# Antibody Fv variants against 3-ketoacyl-ACP reductase

The binder covers a loop near the start of the target chain, the strand that follows it, and parts of the neighbouring helices. The target is a 3-ketoacyl-ACP reductase from Pseudomonadota, and the binder is an antibody Fv. All structures and binding effects here are computed, not measured.

Target sequence: MTRAAVPLLREGAAIVNVASDTALWGAPRLMAYVASKGAVIAMTRSMARELGEKRIRINAIAPGLTRVEATEYVPAERHQLYENGRALSGAQQPEDVTGSVVWLLSDLSRFITGQLIPVNGGFVFN

Starting design: VH: QVQLVESGGGVVRPGRSLRLSCAASGFTFSSYDMNWVRQAPGKGLEWVAYISKGGSKKYYRDSVKGRFTISRDDSKNTLYLQMNSLRTEDTAVYYCARFPGGGMIILNGPGIPPVWGLGTTVTVSS VL: DIVMTQSPLSLSVTPGEPASISCRSSQSLQLIPFLYLLDWYLQKPGHSPQLLIYLVSNRASGVPDRFSGSGSGTEYTLKISRVEAEDVGVYYCMQELYLPDTFGQGTKLEIK

A model of the two together, with the target as the first chain:
């Protein structure tokens, strides 16, 4: 019996890595966080080449600041910076991000790998 | 609140059938892979069956293949296990579960927590 | 099927002392570099299983930091730095890389 069962359990054989758009615009006072998210972006690219032989896709999203309980501590100034600076102005909600994740895990993105997709209403571009 | 509630257990004689149901609430049921896990009295956990999101892939432990059928009705947020030709060794508490990640591989971001029901008891005896 | 082997199967620990449970898989659980699909559950008496650790080393929400997980390849370990009375129950490792998903036999933890 072959090992093909692994791809069947993980239908679509796809991975989403969560970076941050702070690594794209260089958020101040967050150097360690920005560095770690920059590493996520770089590793996504490298892994995509290594995993291509197995037909495993890996992509990253770079969300902007999302209004959830975990980000309530973020200063109002930073929330306002994002909300005013987006092409799609206003607060980002979790549902603004989840569709991109589902899409990158689906067959609709079957030829996309190694990419970074900002999901931030156009706050910064890639 | 995220919840799974099993029903349909009971006491039956060998060779009979039972249908287990699992009602899901508080999350988008259609987006996740689902599992049945059982536990015989005084024994460990034993995976029974799996169904992918969308229902296109189904997998069973060897001892229940051909006798059990897993299915889902996403419009009713309900998972099913049809158990035919029941044997005394099928006696167990049956759990409905969404496993960690829910069939999605997401790295460096919020995890998808598992959900387990409280179980429904199936007793197969003469 | 991937066989998951836990050791020990039973463990009796004095409160405040450390405990360690190992889990060996019959094949590597690596999906990609540094990603291994191994989870740990605790089942307290009379309850459904609760997740402790996912993907080898990540604590589930609400799990105290005295619980930690480590391992790679075919060898994995759950450690409890200081056992408390509430930690009593049966601990299971589970692999989710191969169908069918499989559990270890369980390790019953008791207080001396």
């Amino acid at each position: 019996m072959t090992r093909a069962a692994v791809p069947l359990l993980r239908e679509g054989a796809a991975i989403v890595n969560v970076a941050s758009d702070t690594a794209l615009w260089g958020a101040p006072r967050l150097m360690a966080y920005v560095a770690s998210k920059g590493a996520v972006i770089a590793m996504t690219r490298s892994m995509a080449r290594e995993l291509g032989e197995k037909r495993i896709r890996i992509n990253a999203i770079a969300p902007g600041l999302t209004r959830v309980e975990a980000t309530e501590y973020v200063p109002a100034e930073r929330h306002q910076l994002y909300e005013n600076g987006r092409a799609l102005s206003g607060a980002q909600q979790p549902e603004d991000v989840t569709g991109s994740v589902v899409w990158l895990l689906s067959d609709l993105s079957r030829f996309i790998t190694g990419q970074l997709i900002p999901v931030n209403g156009g706050f910064v571009f890639n | 609140q995220v919840q799974l509630v099993e029903s349909g257990g009971g006491v039956v004689r060998p060779g009979r059938s039972l249908r287990l149901s699992c009602a899901a609430s508080g999350f988008t049921f259609s987006s996740y892979d689902m599992n049945w896990v059982r536990q015989a009295p005084g024994k460990g956990l034993e995976w029974v069956a799996y169904i992918s999101k969308g229902g296109s892939k189904k997998y069973y432990r060897d001892s229940v293949k051909g006798r059990f059928t897993i299915s889902r009705d996403d419009s009713k947020n309900t998972l099913y296990l049809q158990m035919n030709s029941l044997r005394t060794e099928d006696t167990a508490v049956y759990y409905c579960a969404r496993f960690p990640g829910g069939g999605m591989i997401i790295l460096n971001g919020p995890g998808i927590p598992p959900v387990w029901g409280l179980g429904t008891t199936v007793t197969v005896s003469s | 099927d991937i066989v998951m082997t836990q050791s020990p199967l039973s463990l009796s620990v004095t409160p405040g002392e450390p405990a360690s449970i190992s889990c060996r898989s019959s094949q590597s659980l690596q999906l990609i570099p540094f990603l291994y699909l191994l989870d740990w559950y605790l089942q307290k008496p009379g309850h459904s299983p609760q997740l402790l650790i996912y993907l080898v080393s990540n604590r589930a929400s609400g799990v105290p930091d005295r619980f930690s997980g480590s391992g790679s390849g075919t060898e994995y370990t759950l450690k409890i730095s200081r056992v408390e009375a509430e930690d009593v129950g049966v601990y299971y490792c589970m692999q989710e890389l191969y169908l069918p998903d499989t559990f270890g036999q369980g390790t019953k933890l008791e207080i001396k």

Binder residues are marked HC (heavy chain) or LC (light chain), and unmarked residues belong to the target. Numbering is sequential along each chain. Each candidate is built on and compared with the baseline, the best design so far.

## The strand and its flanking helices

Candidate 1 swaps HC K to H at position 57, in CDR-H2, and HC L to T at position 107, in CDR-H3. Predicted affinity falls. The leucine lies against I15 and N17 and pairs its backbone with V16 and V18. Threonine hydrogen-bonds to V16 and N17 but gives up the packing and the V18 pairing, and neighbouring HC N108 loses its hold on N17, K37 and V40. Histidine drops a faint contact with E11. New backbone bonds to A14 apparently do not compensate.

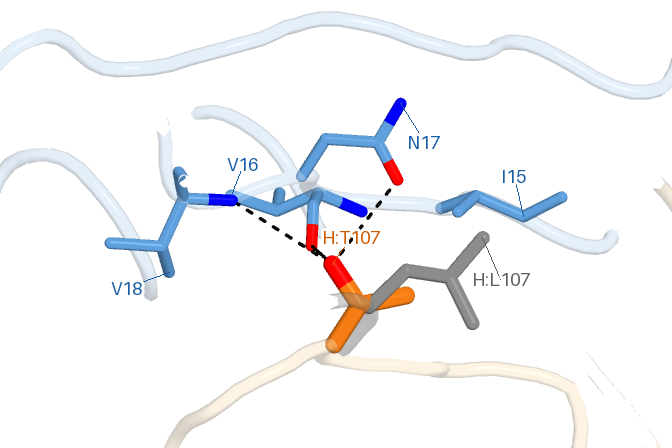
HC L to T at position 107 beside target I15, V16, N17 and V18, with the old side chain gray, the new one orange and target residues blue. Here and below, any dashes link polar atoms that lie close in one sampled model; the text follows the consensus of the predictions, so the two can differ.

Candidate 2 combines LC I to W at position 32, in CDR-L1, with LC D to I at position 101, in CDR-L3, and comes out behind in the prediction. Tryptophan keeps helix residues M47 and L51 but trades I15 for E50, while the new isoleucine reaches L8. The binder shifts, and LC E96 loses its hydrogen bond to R10. The bulky ring may force that movement, though either swap could be responsible.

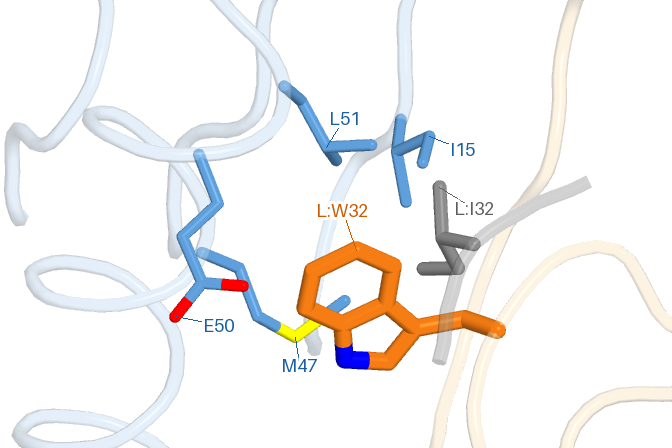
LC I to W at position 32, with target I15, M47, E50 and L51.

## The R10 loop and the adjoining strand

Candidate 3 swaps HC D to E at position 33, in CDR-H1. Predicted affinity rises, and this becomes the baseline. Aspartate has no stable partner, whereas glutamate forms a salt bridge with R10 in the target loop. The extra methylene probably brings the same negative charge within reach. CDR-H3 also gains backbone bonds to A14, although HC N108 lets go of K37 and V40.

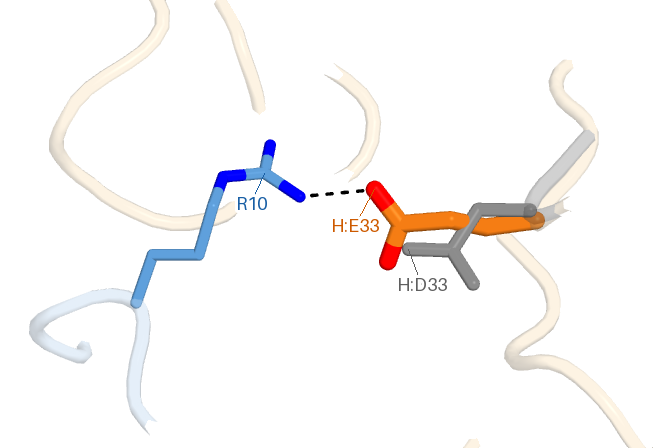
HC D to E at position 33 near target R10, with the old binder overlaid on the new pose.

Candidate 4, with HC G to Q at position 102 and LC D to S at position 101, is less likely to bind, by the model. In this baseline LC D101 also forms a salt bridge with R10, which neutral serine cannot maintain. The glutamine in CDR-H3 only grazes R10, as the glycine does. The lost charge pair is a plausible cause, but the swaps are not tested separately.

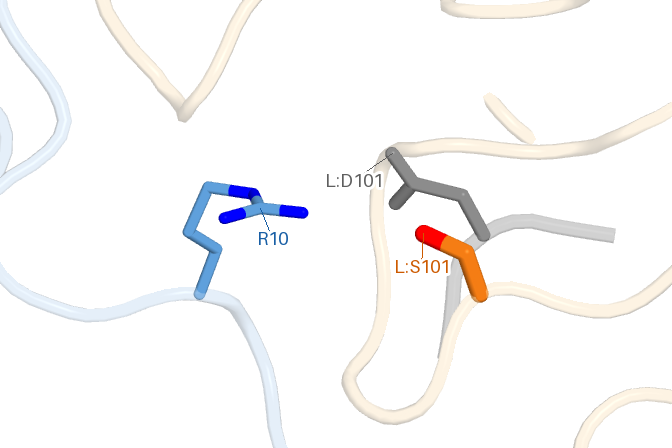
LC D to S at position 101, next to target R10.

In candidate 5, HC L to Y at position 107 accompanies LC L to I at position 97. Predicted affinity falls sharply. Tyrosine preserves the backbone pairing with V16 and V18 and still touches N17, but it exchanges I15 for M43, and HC N108 loses its bond to N17. In CDR-L3, isoleucine keeps the leucine's contacts with L9 and R10. This suggests, without proving it, that the aromatic ring fits poorly along the strand.

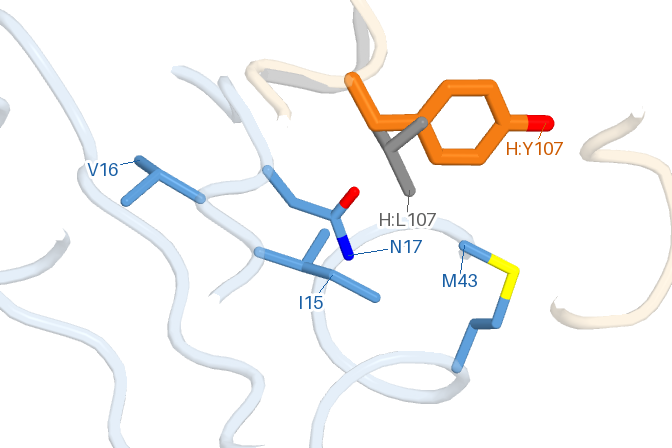
HC L to Y at position 107 among target I15, V16, N17 and M43.

## The helix surfaces around L105 and L51

Candidate 6 swaps HC K to R at position 53, in CDR-H2, and HC M to G at position 104, in CDR-H3. It comes out ahead in the prediction, and both swaps are carried forward. Lysine only skims L105 and D107, while arginine hydrogen-bonds to the L105 backbone. Glycine gives up the methionine's nonpolar contact with L105, and HC G103 loses its bond to A14. Meanwhile LC L31 settles against L51. These mixed changes do not show which swap helps.

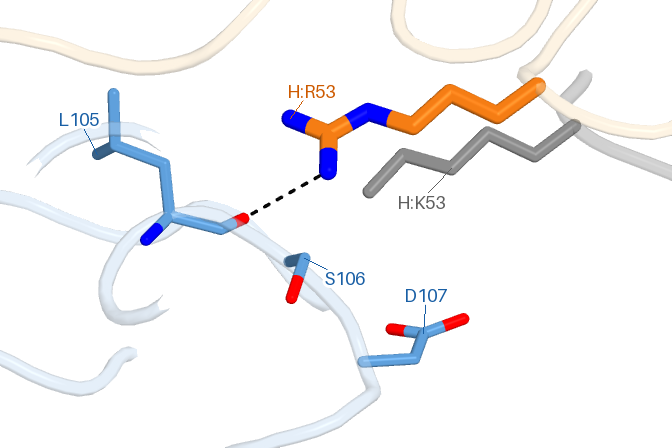
HC K to R at position 53, with target L105, S106 and D107.

Candidate 7 pairs HC G to M at position 104 with LC L to S at position 31, and is much less likely to bind, by the model. Methionine regains L105, but the small, polar serine in CDR-L1 loses the leucine's contact with L51 and only brushes K54 and I56. The salt bridge between HC K57 and E11 also disappears. Uncovering a nonpolar patch may account for part of the drop.

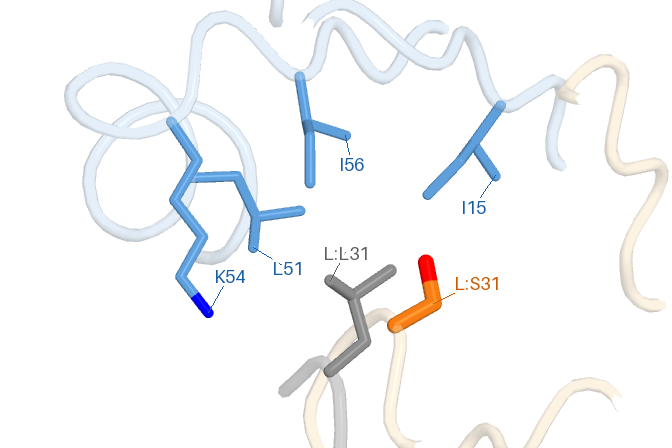
LC L to S at position 31, near target I15, L51, K54 and I56.

Candidate 8 changes CDR-L1 with LC L to F at position 31 and LC F to Y at position 34. Predicted affinity holds about level, and the baseline stays. LC F31 leaves L51 for A13, I15 and I56, while LC Y34 loses only a marginal contact with M43. One set of hydrophobic contacts seems to stand in for another.

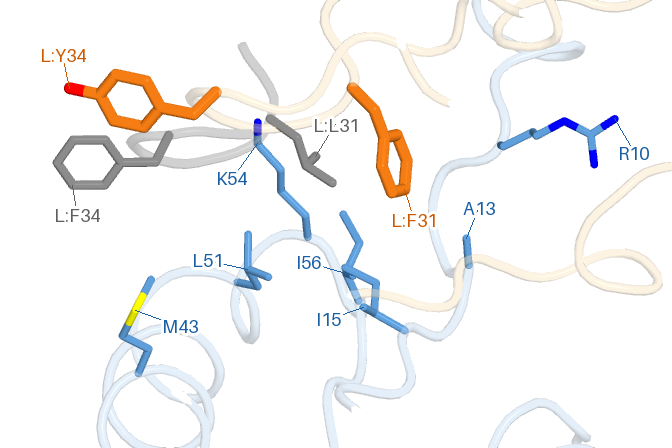
LC L to F at position 31 and LC F to Y at position 34, with target residues including A13, I15, M43, L51 and I56.

Candidate 9 makes the swap HC G to M at position 104 alone, and comes out behind in the prediction. Methionine rests on L105 and HC G103 bonds to A14 again, but HC K57 loses E11 and LC L31 loses L51. Glycine is therefore favored in this background, perhaps because it lets the other loops sit better. Since candidate 7 differs only by LC S31, its steeper fall points to a cost of that serine.

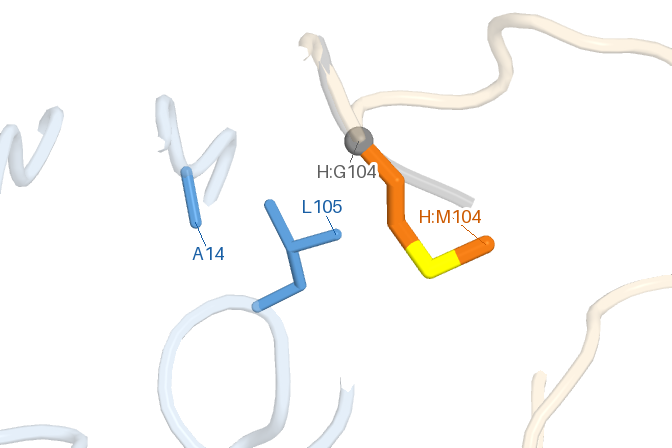
HC G to M at position 104, beside target A14 and L105.

## CDR-H3 along the strand

Candidate 10 swaps HC G to Y at position 109, and predicted affinity falls steeply. Tyrosine leans on V18, which glycine hardly reaches. Elsewhere, contacts form with L105 and L8, while LC L31 leaves L51. The contacts do not explain so large a drop. The loop may need a backbone shape that glycine adopts more easily.

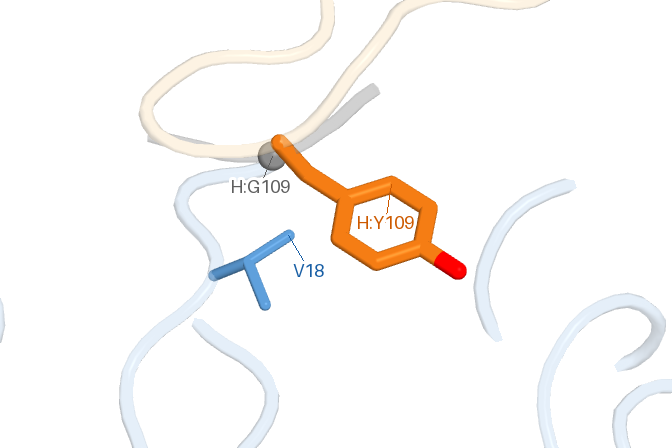
HC G to Y at position 109, next to target V18.

Candidate 11 carries HC G to P at position 101 and LC L to I at position 99. By the model, it is less likely to bind. Where glycine grazes R10, proline meets L105. The CDR-L3 isoleucine keeps the backbone bond to L8 and adds contact with R10, but LC L31 again loses L51. Proline's rigid ring could restrict CDR-H3, although its effect is not isolated.

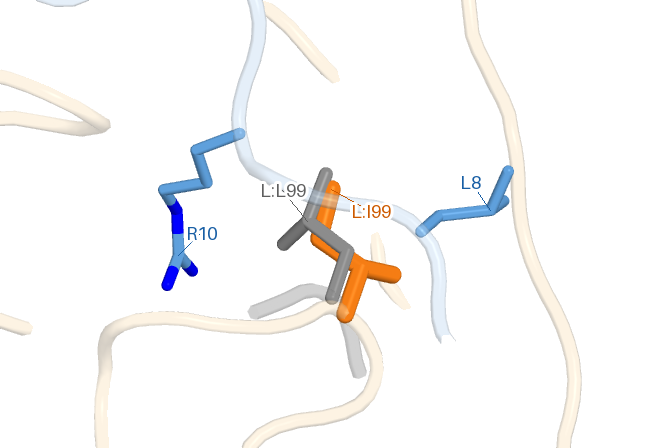
LC L to I at position 99 near target L8 and R10, with the old binder overlaid on the new pose.

With HC L to S at position 107 as its only swap, candidate 12 comes out far behind in the prediction. Serine keeps the backbone bond to V16 and hydrogen-bonds to N17, but loses the leucine's I15 contact and V18 pairing. HC N108 switches its bond from N17 to the V18 backbone. Threonine, tyrosine and serine all lose I15 here, which suggests that leucine's nonpolar fit matters more than an added polar bond.

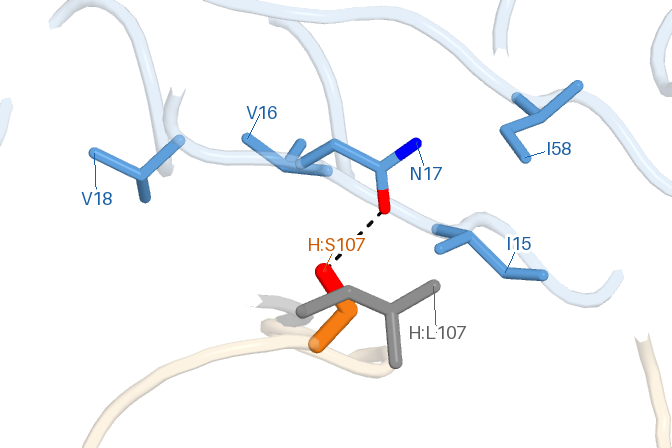
HC L to S at position 107, with target I15, V16, N17, V18 and I58.

Candidate 13 swaps HC G to V at position 101 and HC G to M at position 104. Predicted affinity falls. Valine finds no lasting partner in place of glycine's faint touch on R10. Methionine again contacts L105, while LC L31 parts from L51. The result resembles that of the methionine alone, so it says little about valine beyond its failure to offset that swap.

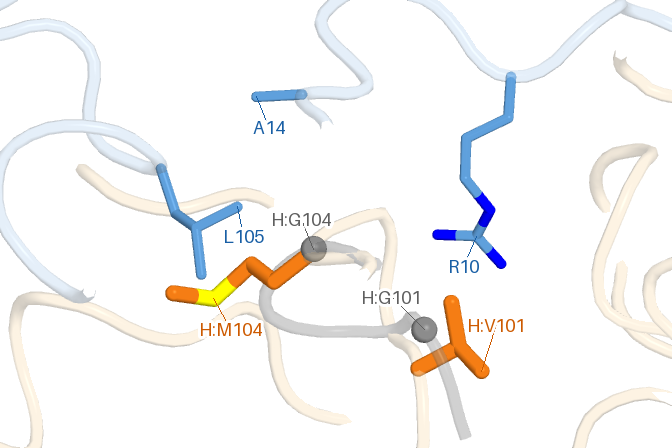
HC G to M at position 104 and HC G to V at position 101, with target R10, A14 and L105.

Candidate 14 swaps HC G to M at position 104 and HC I to W at position 105. It is more likely to bind, by the model, and both swaps enter the baseline. Tryptophan retains the isoleucine's backbone bonds to A14 and V16, and its broad ring covers A13 as well as I15. Methionine meets L105, HC G103 bonds to A14, and HC E33 now lies against R10. Candidate 9 differs only in lacking the tryptophan, so the gain traces to that residue, probably through wider nonpolar contact.

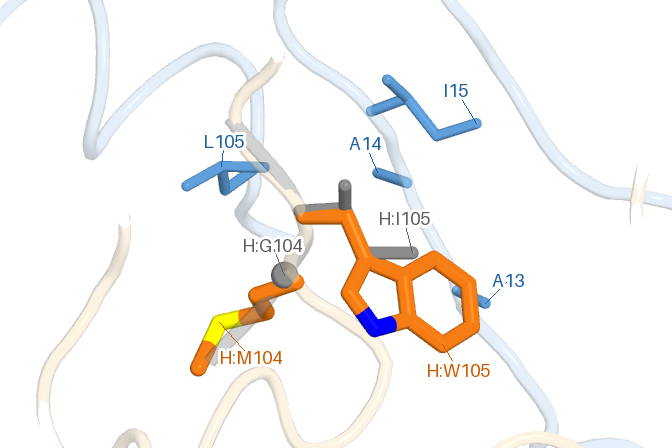
HC I to W at position 105 and HC G to M at position 104, with target A13, A14, I15 and L105.

Candidate 15 swaps HC I to V at position 106, leaving predicted affinity about the same and the baseline in place. Isoleucine sits against helix residues V101 and L105. Valine, one carbon smaller, only skims these and V16 and V18. Close packing here appears to contribute little.

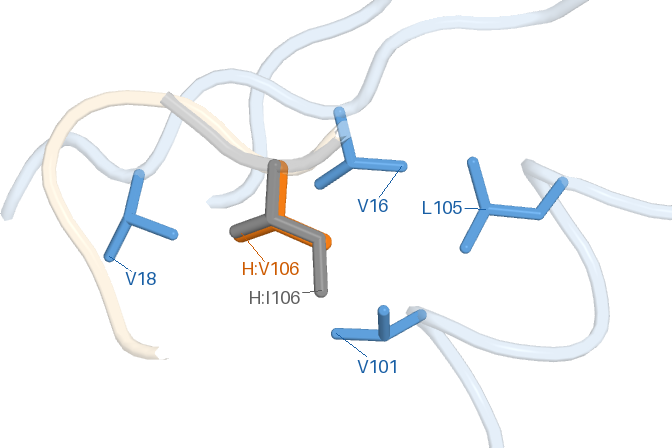
HC I to V at position 106, among target V16, V18, V101 and L105.

## The rim of the interface

Candidate 16 introduces LC Q to F at position 27, in CDR-L1, and LC L to F at position 99. It comes out behind in the prediction. LC F27 rests on P7, which glutamine scarcely reaches. LC F99 keeps the backbone bond to L8 but loses the leucine's packing against R10. HC E33 likewise loses its packing on R10, and HC Y59 leaves L8. A poorer fit around the target loop may outweigh the new contact, though neither swap is isolated.

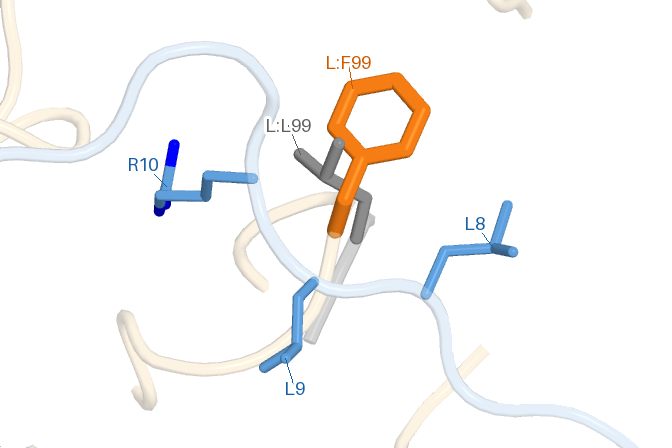
LC L to F at position 99, beside target L8, L9 and R10.

Candidate 17 has HC R to G at position 53 and LC I to T at position 32. It roughly ties with the baseline in the prediction and is not carried forward. Glycine removes the arginine's hydrogen bond, which in this baseline goes to the G12 backbone. Threonine keeps the contacts with M47 and L51, and LC F34 gains M43. Neither original side chain seems essential, unless opposing effects cancel.

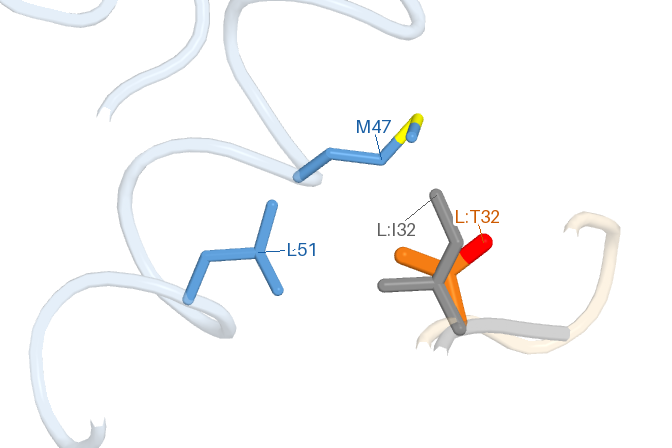
LC I to T at position 32, with target M47 and L51.

## The interface as a whole

Candidate 14 is the best design overall and comes out far ahead of the start in the prediction. Its net swaps are HC D to E at position 33, HC K to R at position 53 and HC I to W at position 105.

Final design: VH: QVQLVESGGGVVRPGRSLRLSCAASGFTFSSYEMNWVRQAPGKGLEWVAYISRGGSKKYYRDSVKGRFTISRDDSKNTLYLQMNSLRTEDTAVYYCARFPGGGMWILNGPGIPPVWGLGTTVTVSS VL: DIVMTQSPLSLSVTPGEPASISCRSSQSLQLIPFLYLLDWYLQKPGHSPQLLIYLVSNRASGVPDRFSGSGSGTEYTLKISRVEAEDVGVYYCMQELYLPDTFGQGTKLEIK

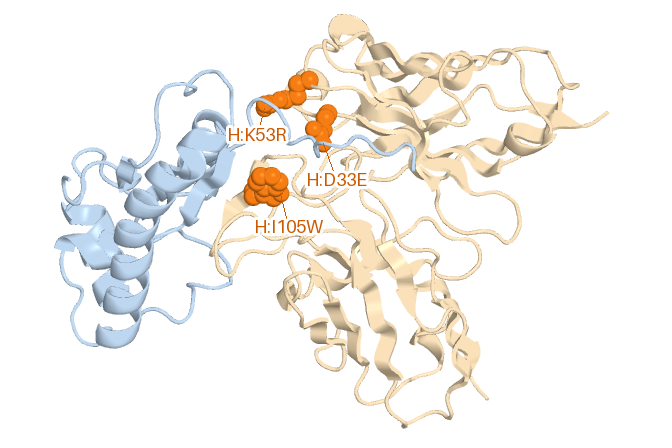
The final complex, with the target pale blue, the binder pale orange and side chains that differ from the start as orange spheres.

The predictions favor a CDR-H3 that pairs its backbone with A14, V16 and V18 and covers the neighbouring side chains with well-fitted nonpolar groups: tryptophan at HC position 105 and leucine at HC position 107. Around R10 they favor acidic partners, with glutamate providing the reach at HC position 33 and LC D101 probably helping. CDR-L3 follows the same loop through backbone bonds and nonpolar contacts. LC position 31 suits a sizeable hydrophobic residue, while HC positions 53 and 106 and LC position 32 appear more tolerant.

The predictions argue against small polar residues at HC position 107 or LC position 31, and against tyrosine at HC position 109. With less certainty, because the swaps come in pairs, they also disfavor large rings at HC position 107 and LC positions 32 and 99, and replacing the glycines at HC positions 101 and 102. An added contact is not enough on its own, as several candidates gain one and still fall in predicted affinity.